The surface covered by this nanobody comprised a short strand, the start of a helix and a loop bearing lysine, proline and phenylalanine. It belonged to an archaeal protein containing a ribosomal protein eL8/eL30/eS12/Gadd45 domain. Nothing here was measured; all structures and outcomes were predicted.

The target sequence was: MAEQVSVAELKKVLKGDKVVIGTQRTLKELKRGAVERVFVTANCPASVEADIDHYSRLSGAEKVKLSLPNEELGVICKKPFSISVVSLLKA

The starting nanobody was: QVQLQESGGGLVQAGGSLRLSCAASGNIYGIIGMGWYRQAPGKERELVAGISSDGLRRYADSVKGRFTISRDNAKNTVYLQMNSLKPEDTAVYYCAVDALLPDDPSRIYHYWGQGTQVTVSS

Structure prediction before any mutation:
């Protein structure tokens, strides 16, 4: 059973200065081994999620599947677009 | 450091169409996303549509099904196709971009265009 990450906990994580928004930048950083944790939305496209799974496993990054959709993550990040993937870089 | 050039506004009859475009230029490390906001007289600026560099879109409820946002990543340009226009769509439309700059590529900067008037007459 995957644990739910609350919106409040997500907002706290996203206030940091090591947050990367978007799939392509996250994949780049995963391939470099720079990612501590990656968040994907409930409706993340399957091919995108498969790539995230693959590179998270290889690099040892923690993957978190959110219960919220990409439109809501966009709102939380205060962006005018939907967001399927965000990541937190290592310190 | 980032400049937005908007075009495509004007006067149109209700039921008509317009296509807005906005090109971002300058010393840009990367673009996170681009979009359109609008502001009618006496109202607050509101989101119309946005598109991320990954192609993920978002629309205001009031324009869903009538407006389509698209992008040309090679030209750092975003387009807004506005169909079935109504008088309540009358506003100044502003392009916006979330960009990364070379001197601090970890920080997201937000830039606005000058705005282009769209007037829909009945």
């Amino acid at each position: 059973m995957a644990e739910q990450v609350s919106v409040a906990e997500l907002k706290k994580v996203l206030k940091g200065d090591k947050v990367v928004i978007g799939t392509q930048r996250t994949l780049k950083e995963l391939k470099r081994g720079a990612v501590e944790r990656v968040f994907v939305t409930a409706n993340c496209p399957a091919s995108v999620e498969a790539d995230i799974d693959h590179y998270s496993r290889l690099s040892g990054a923690e993957k978190v599947k959110l219960s919220l959709p990409n439109e809501e993550l966009g709102v939380i990040c205060k962006k005018p677009f939907s967001i399927s993937v965000v990541s937190l870089l290592k310190a | 450091q980032v400049q937005l050039q908007e075009s495509g506004g004007g006067l149109v009859q209700a039921g008509g169409s317009l296509r807005l475009s906005c090109a971002a230029s300058g010393n840009i490390y990367g673009i996170i996303g681009m979009g359109w906001y609008r502001q009618a007289p006496g109202k607050e600026r509101e989101l119309v549509a946005g598109i991320s560099s990954d192609g993920l879109r978002r629309y205001a409820d009031s324009v869903k099904g009538r407006f389509t946002i698209s992008r040309d990543n090679a030209k750092n340009t975003v387009y807004l196709q506005m169909n079935s226009l109504k008088p309540e769509d009358t506003a100044v439309y502003y392009c916006a971009v979330d960009a990364l700059l070379p001197d601090d590529p970890s920080r997201i900067y937000h830039y606005w265009g000058q705005g282009t008037q769209v007037t829909v007459s009945s």

Numbering is sequential along each chain rather than by an antibody scheme, and residues belong to the binder unless marked as the target's. Initially, framework residues Y37 and L47 rested on target P80, CDR2 ran along target K79 to S84, and CDR1 and CDR3 met target I21 and R25. Each round modified the best design so far, termed the parent sequence.

In round 1, carrying Y29->F, L56->Y and L100->T, the binder was predicted to bind far worse than the parent sequence. Y29 in CDR1 had grazed target K28, L56 in CDR2 had lain along target S82 to S84, and L100 in CDR3 had leaned on target R25. The variant could not be placed reliably, leaving the cause unresolved.

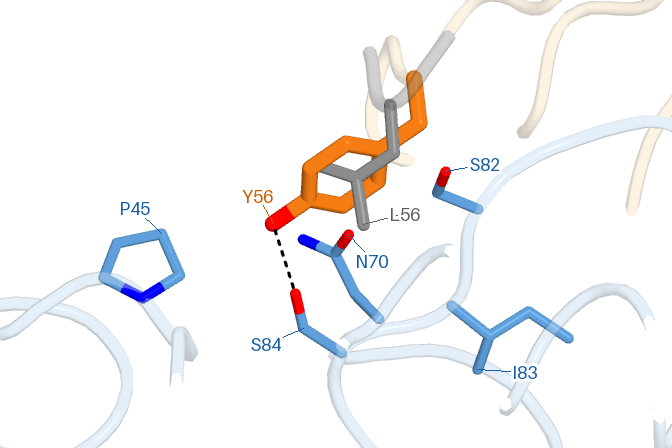
L56->Y is shown with target P45, N70 and S82 to S84, with the old side chain gray, the new one orange and target residues blue. Only one of the repeated predictions is pictured each time, with dashes for its possible hydrogen bonds; the discussion ignores those that don't recur across predictions.

In round 2, carrying G50->Y, R58->A and D98->L, the binder was severely impaired in predicted binding. In CDR2, G50 and R58 had hydrogen-bonded to the backbone of target P80 and K79, respectively, while D98 in CDR3 had formed a salt bridge with that lysine. No dependable complex emerged, perhaps because alanine and leucine cannot supply polar side-chain interactions.

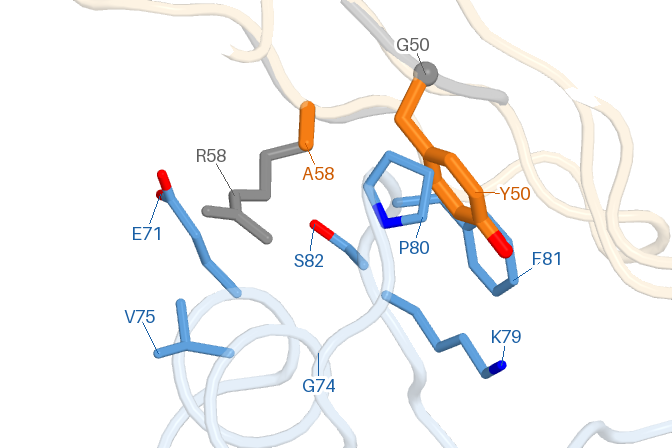
R58->A and G50->Y are overlaid on the earlier pose, with target K79 to S82.

As for G50->F, S53->D and L100->W in round 3, the binder ended up with far better predicted binding, and this variant became the parent sequence. F50 exchanged a backbone hydrogen bond for packing against target P80 and F81. Position 53 in CDR2, previously without a steady partner, now met target G22 to Q24 and hydrogen-bonded to the backbone of target T23 and Q24, plausibly because aspartate suits the exposed amides at a helix start. W100 kept leucine's contact with target R25, reached target V20 and I21, and bonded to the latter's backbone. The binder also shifted, engaging Y29 with the target helix, so no single swap could be credited.

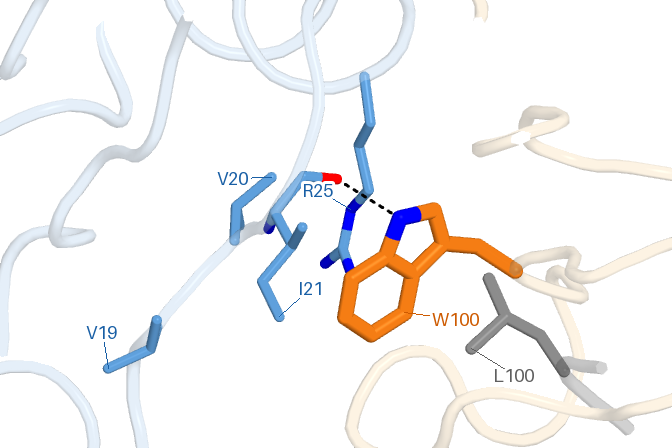
L100->W is shown with target V19, V20, I21 and R25.

Once G33->R, F50->N and S52->A were introduced in round 4, the modelled interaction weakened sharply. G33 in CDR1 and S52 in CDR2 had skimmed target F81, against which F50 had packed. The new arrangement was uncertain, but losing the aromatic ring or crowding the target loop with arginine could have been responsible.

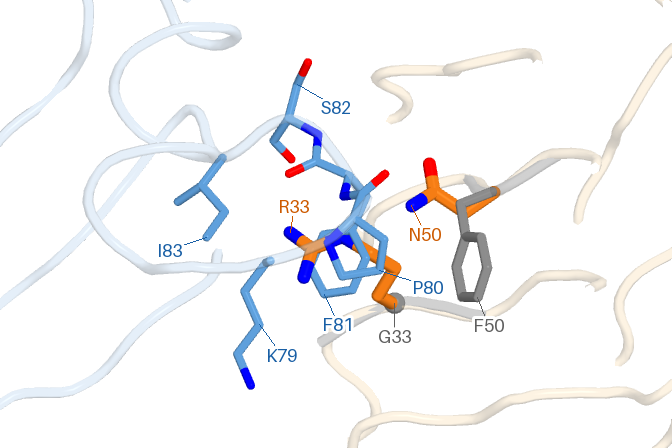
G33->R and F50->N are overlaid on the earlier pose, with target K79 to I83.

In round 5, the Y29->L and D53->L variant was compared with the parent sequence, and its predicted binding was judged far worse. Y29 had hydrogen-bonded to target K28 and E29, and D53 to the backbone of target T23 and Q24. No reliable placement was found, possibly because leucine side chains cannot form hydrogen bonds.

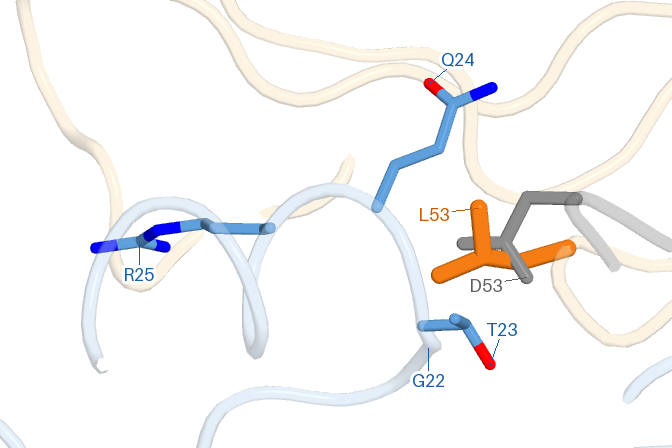
D53->L is overlaid on the earlier pose, with target G22 to R25.

With R58->E and I108->R in round 6, the computed association deteriorated greatly. Position 58 traded a bond to the backbone of target P80 for contacts with target F81 and S82. In CDR3, R108 packed against target I21, which isoleucine had only brushed, but brought a positive charge near target K79, a likely source of repulsion.

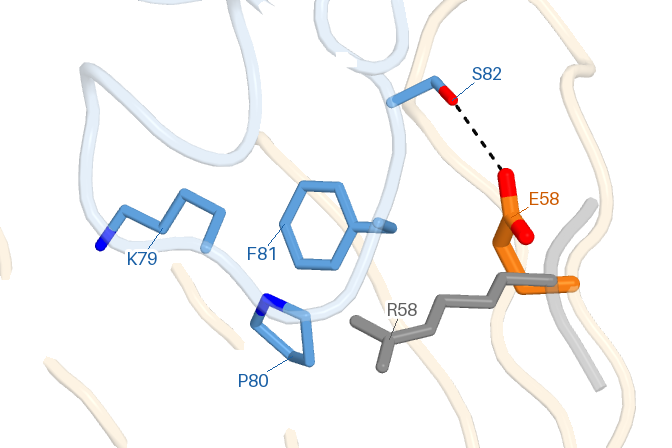
R58->E is shown with target K79 to S82.

In round 7, carrying S106->R and I108->E, the binder was predicted to bind better than the parent sequence, and both swaps were kept. E108 turned a marginal contact with target K79 into packing and a salt bridge. R106, also in CDR3, just reached target D17, whereas serine had lacked a steady partner. Charge pairing with the lysine seemed the likelier contribution, although it was not isolated.

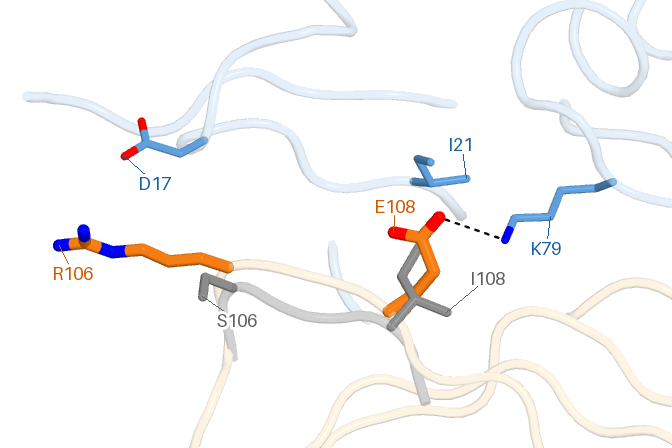
I108->E and S106->R are shown with target D17, I21 and K79.

In round 8, carrying G33->P, S52->R and W100->T, the binder was greatly impaired in expected binding. Threonine was probably too short to replace tryptophan across target V20, I21 and R25, and the other swaps enlarged small residues beside target F81. The modelled complex was too uncertain to distinguish these explanations.

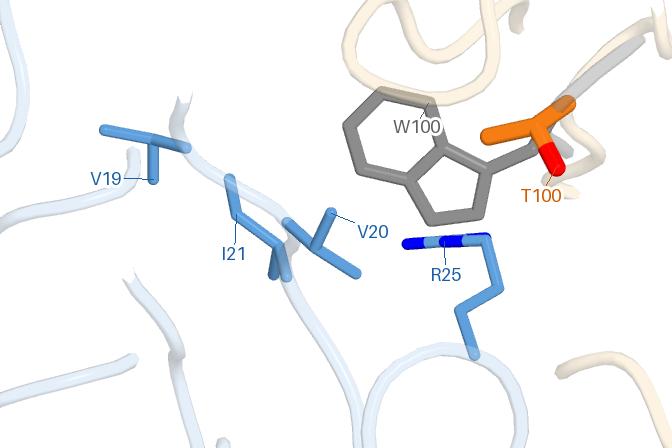
W100->T is shown with target V19, V20, I21 and R25.

As for D54->N and P105->R in round 9, predicted binding ended up far worse. In CDR2, N54 preserved the hydrogen bonds to target T23 and S84 but lost packing against target T23 and V48. In CDR3, R105 retained a backbone bond to target R25 while approaching the like charge of target R32. Either change could have contributed.

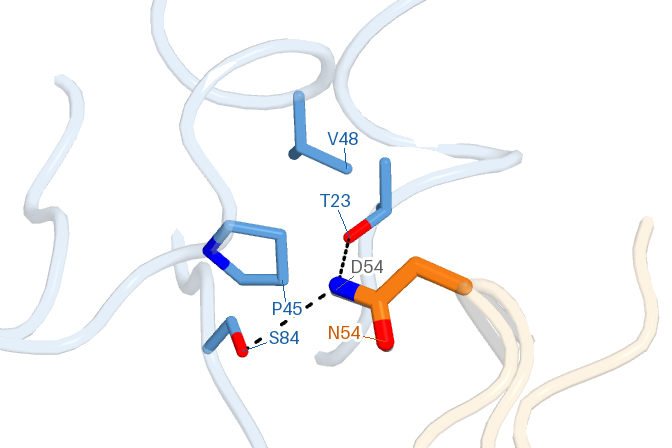
D54->N is shown with target T23, P45, V48 and S84.

Once G30->S and S52->N were introduced in round 10, the modelled interaction strengthened, and both swaps entered the parent sequence. Where serine had made only glancing contact, N52 packed against target F81 and hydrogen-bonded to the backbone of target S82, suggesting that the longer amide bridged a gap. Position 30 in CDR1 remained peripheral, near target K28. Elsewhere, L56 gained contact with target P45 and Y29 released target E29.

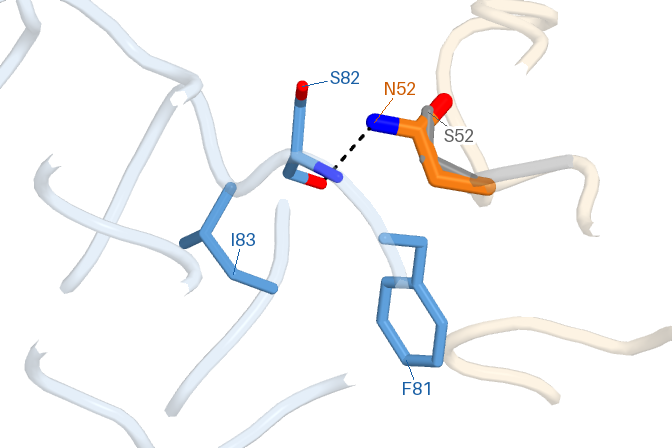
S52->N is shown with target F81, S82 and I83.

In round 11, the F50->G, L56->I and W100->I variant was compared with the parent sequence, and its computed binding was judged far worse. I56 still rested on target P45, but G50 scarcely reached target P80 and F81, and I100 kept target R25 while losing target V20 and I21. Removal of the aromatic side chains was the likely cause.

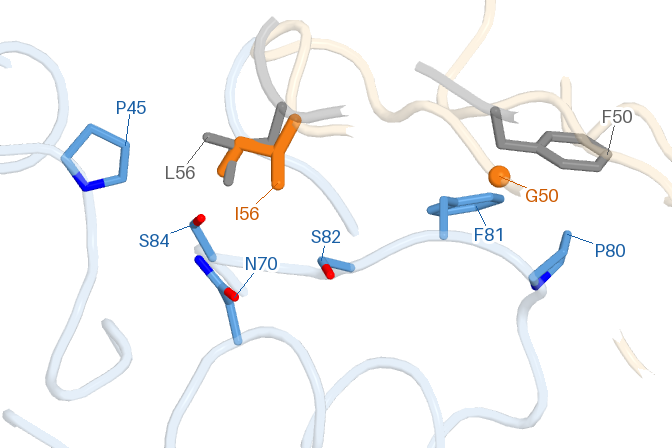
L56->I and F50->G are shown with target P45, N70, P80 and F81.

With Y29->A and G33->V in round 12, the predicted association deteriorated severely. Y29 had lain against target R25 and K28, which alanine would struggle to cover, and valine may have crowded target F81 where glycine had fitted. Without a trustworthy placement, both ideas remained tentative.

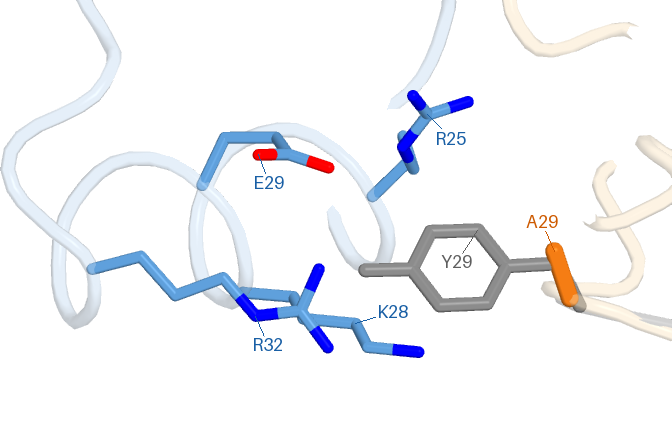
Y29->A is shown with target R25, K28, E29 and R32.

In round 13, carrying Y29->V and D54->L, the binder was expected to bind far worse than the parent sequence. It shifted, and neither new residue found a stable partner. Position 29 lost target R25 and K28, while position 54 lost its packing and its hydrogen bonds to target T23 and S84, consistent with a preference for a polar group there.

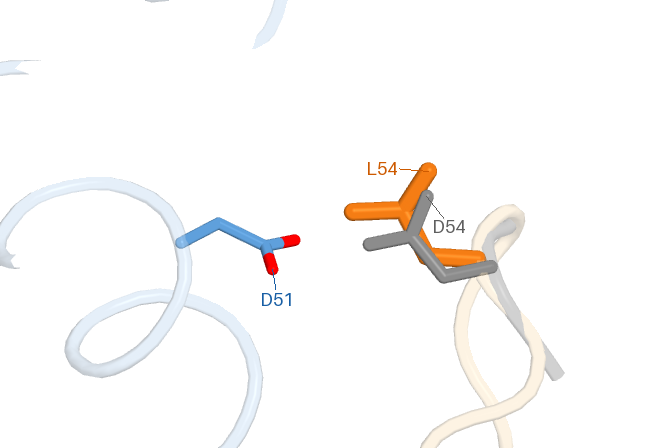
D54->L is shown with target D51, with the old binder overlaid on the new pose.

In round 14, carrying I32->T and D53->K, the binder was heavily impaired in modelled binding. I32 in CDR1 had contacted target I21 and F81, and D53 had held the start of the target helix. The binder adopted a different pose in which neither replacement engaged steadily. Lysine presumably suited the backbone amides poorly, and threonine offered less hydrophobic surface.

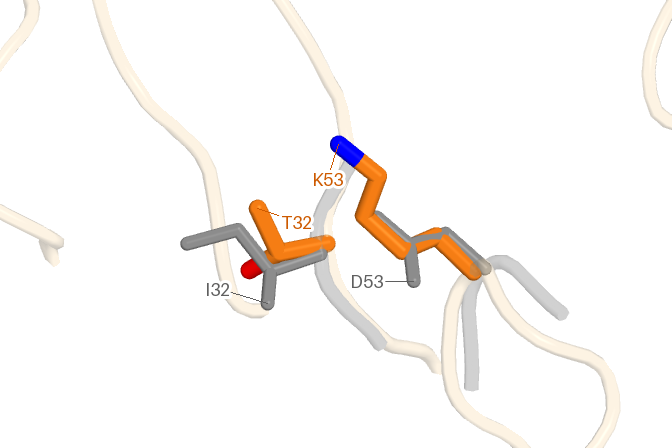
D53->K and I32->T are shown with the old binder overlaid on the new pose and no target residue near enough to draw.

As for F50->G, W100->V and H110->D in round 15, the binder ended up with far worse predicted binding. D110 in CDR3 formed a salt bridge with target K79, which histidine had only grazed. This apparently could not offset the packing lost against target P80 and F81 at position 50, and against target V20 and I21 at position 100.

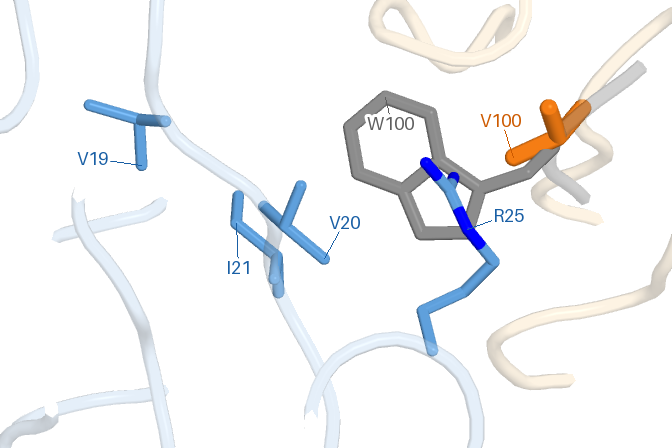
W100->V is shown with target V19, V20, I21 and R25.

Once D98->P and R106->N were introduced in round 16, the computed interaction weakened. P98 stayed against target F81 but lost the salt bridge to target K79, and E108 also ceased packing there. Position 106 merely moved its faint contact from target D17 to target K18, so the looser hold on target K79 seemed the better explanation.

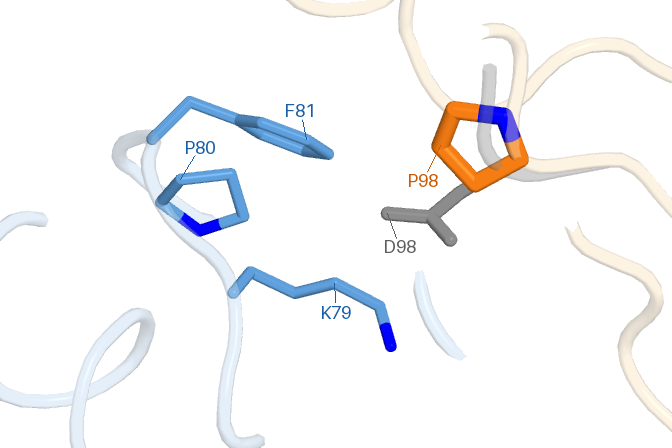
D98->P is shown with target K79, P80 and F81.

In round 17, the D53->E, D98->S and W100->V variant was compared with the parent sequence, and its predicted binding was judged worse. E53 reproduced most of aspartate's contacts with target G22 to Q24. The penalty more probably arose from S98, which lacked the salt bridge to target K79, or V100, which fell short of target V20 and I21.

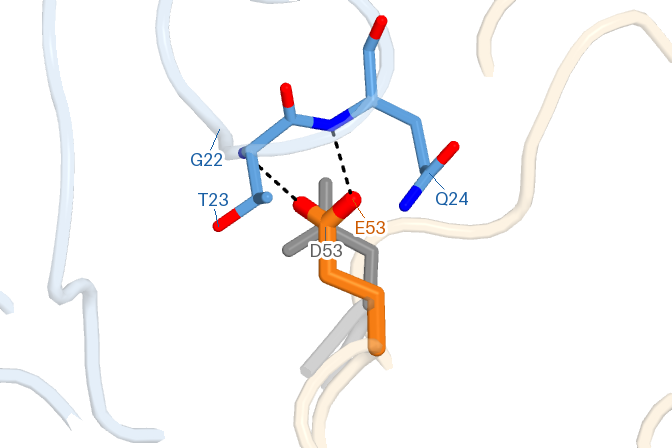
D53->E is shown with target G22, T23 and Q24.

With F50->G and W100->V in round 18, the modelled association deteriorated greatly. Contact with target P80 and F81 faded at position 50, and valine retained only target R25. These swaps thus sufficed for a large loss without the H110->D of round 15, although their separate shares remained unknown.

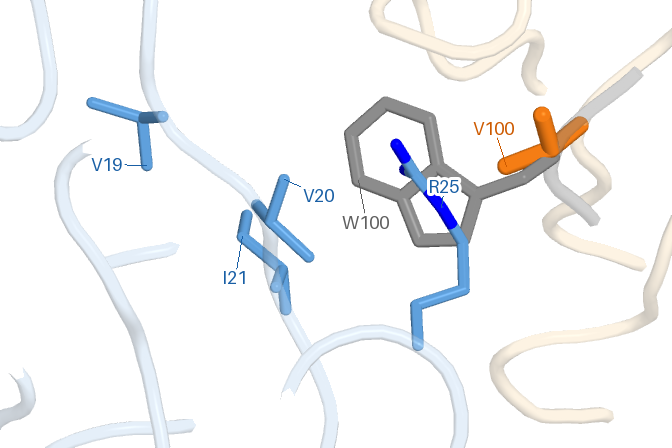
W100->V is shown with target V19 to I21 and R25.

In round 19, carrying D54->P and H110->L, the binder was predicted to bind worse than the parent sequence. P54 lost the hydrogen bonds to target T23 and S84 and only skimmed target T23 and V48. L110 gave up an already faint contact with target K79, which pointed to position 54 as the likelier cause.

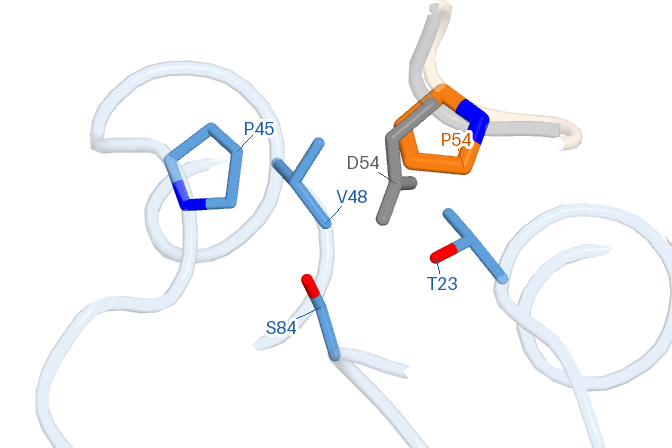
D54->P is shown with target T23, P45, V48 and S84.

The best design overall came from round 10 and combined G30->S, G50->F, S52->N, S53->D, L100->W, S106->R and I108->E. It was predicted to bind far better than the starting nanobody, with a confidently modelled interface.

Its sequence was: QVQLQESGGGLVQAGGSLRLSCAASGNIYSIIGMGWYRQAPGKERELVAFINDDGLRRYADSVKGRFTISRDNAKNTVYLQMNSLKPEDTAVYYCAVDAWLPDDPRREYHYWGQGTQVTVSS

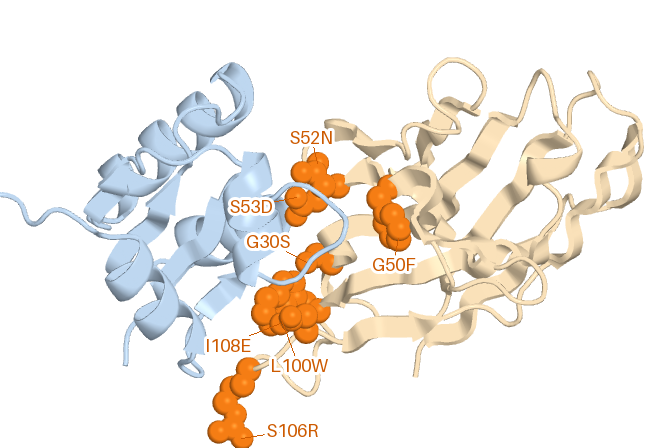
The whole final complex is shown with the target pale blue, the binder pale orange and side chains differing from the start as orange spheres.

Because swaps were always made in groups, preferences at individual positions were inferred. The predictions favored aromatic side chains on the hydrophobic patches, with F50 against target P80 and F81 and W100 across target V20, I21 and R25, supported by hydrophobic I32 and by Y29 on the target helix. They also favored well-placed polar groups: an acid at 53 for the backbone of target T23 and Q24, aspartate at 54 for target T23 and S84, asparagine at 52 for the backbone of target S82, and acids at 98 and 108 around target K79.

The predictions disfavored designs that shrank the aromatics at 29, 50 or 100, removed the acids at 53, 54 or 98, or replaced G33. Arginine was accommodated at 106, near target D17, but appeared best avoided at 105 and 108, where it faced the positive charges of target R32 and K79.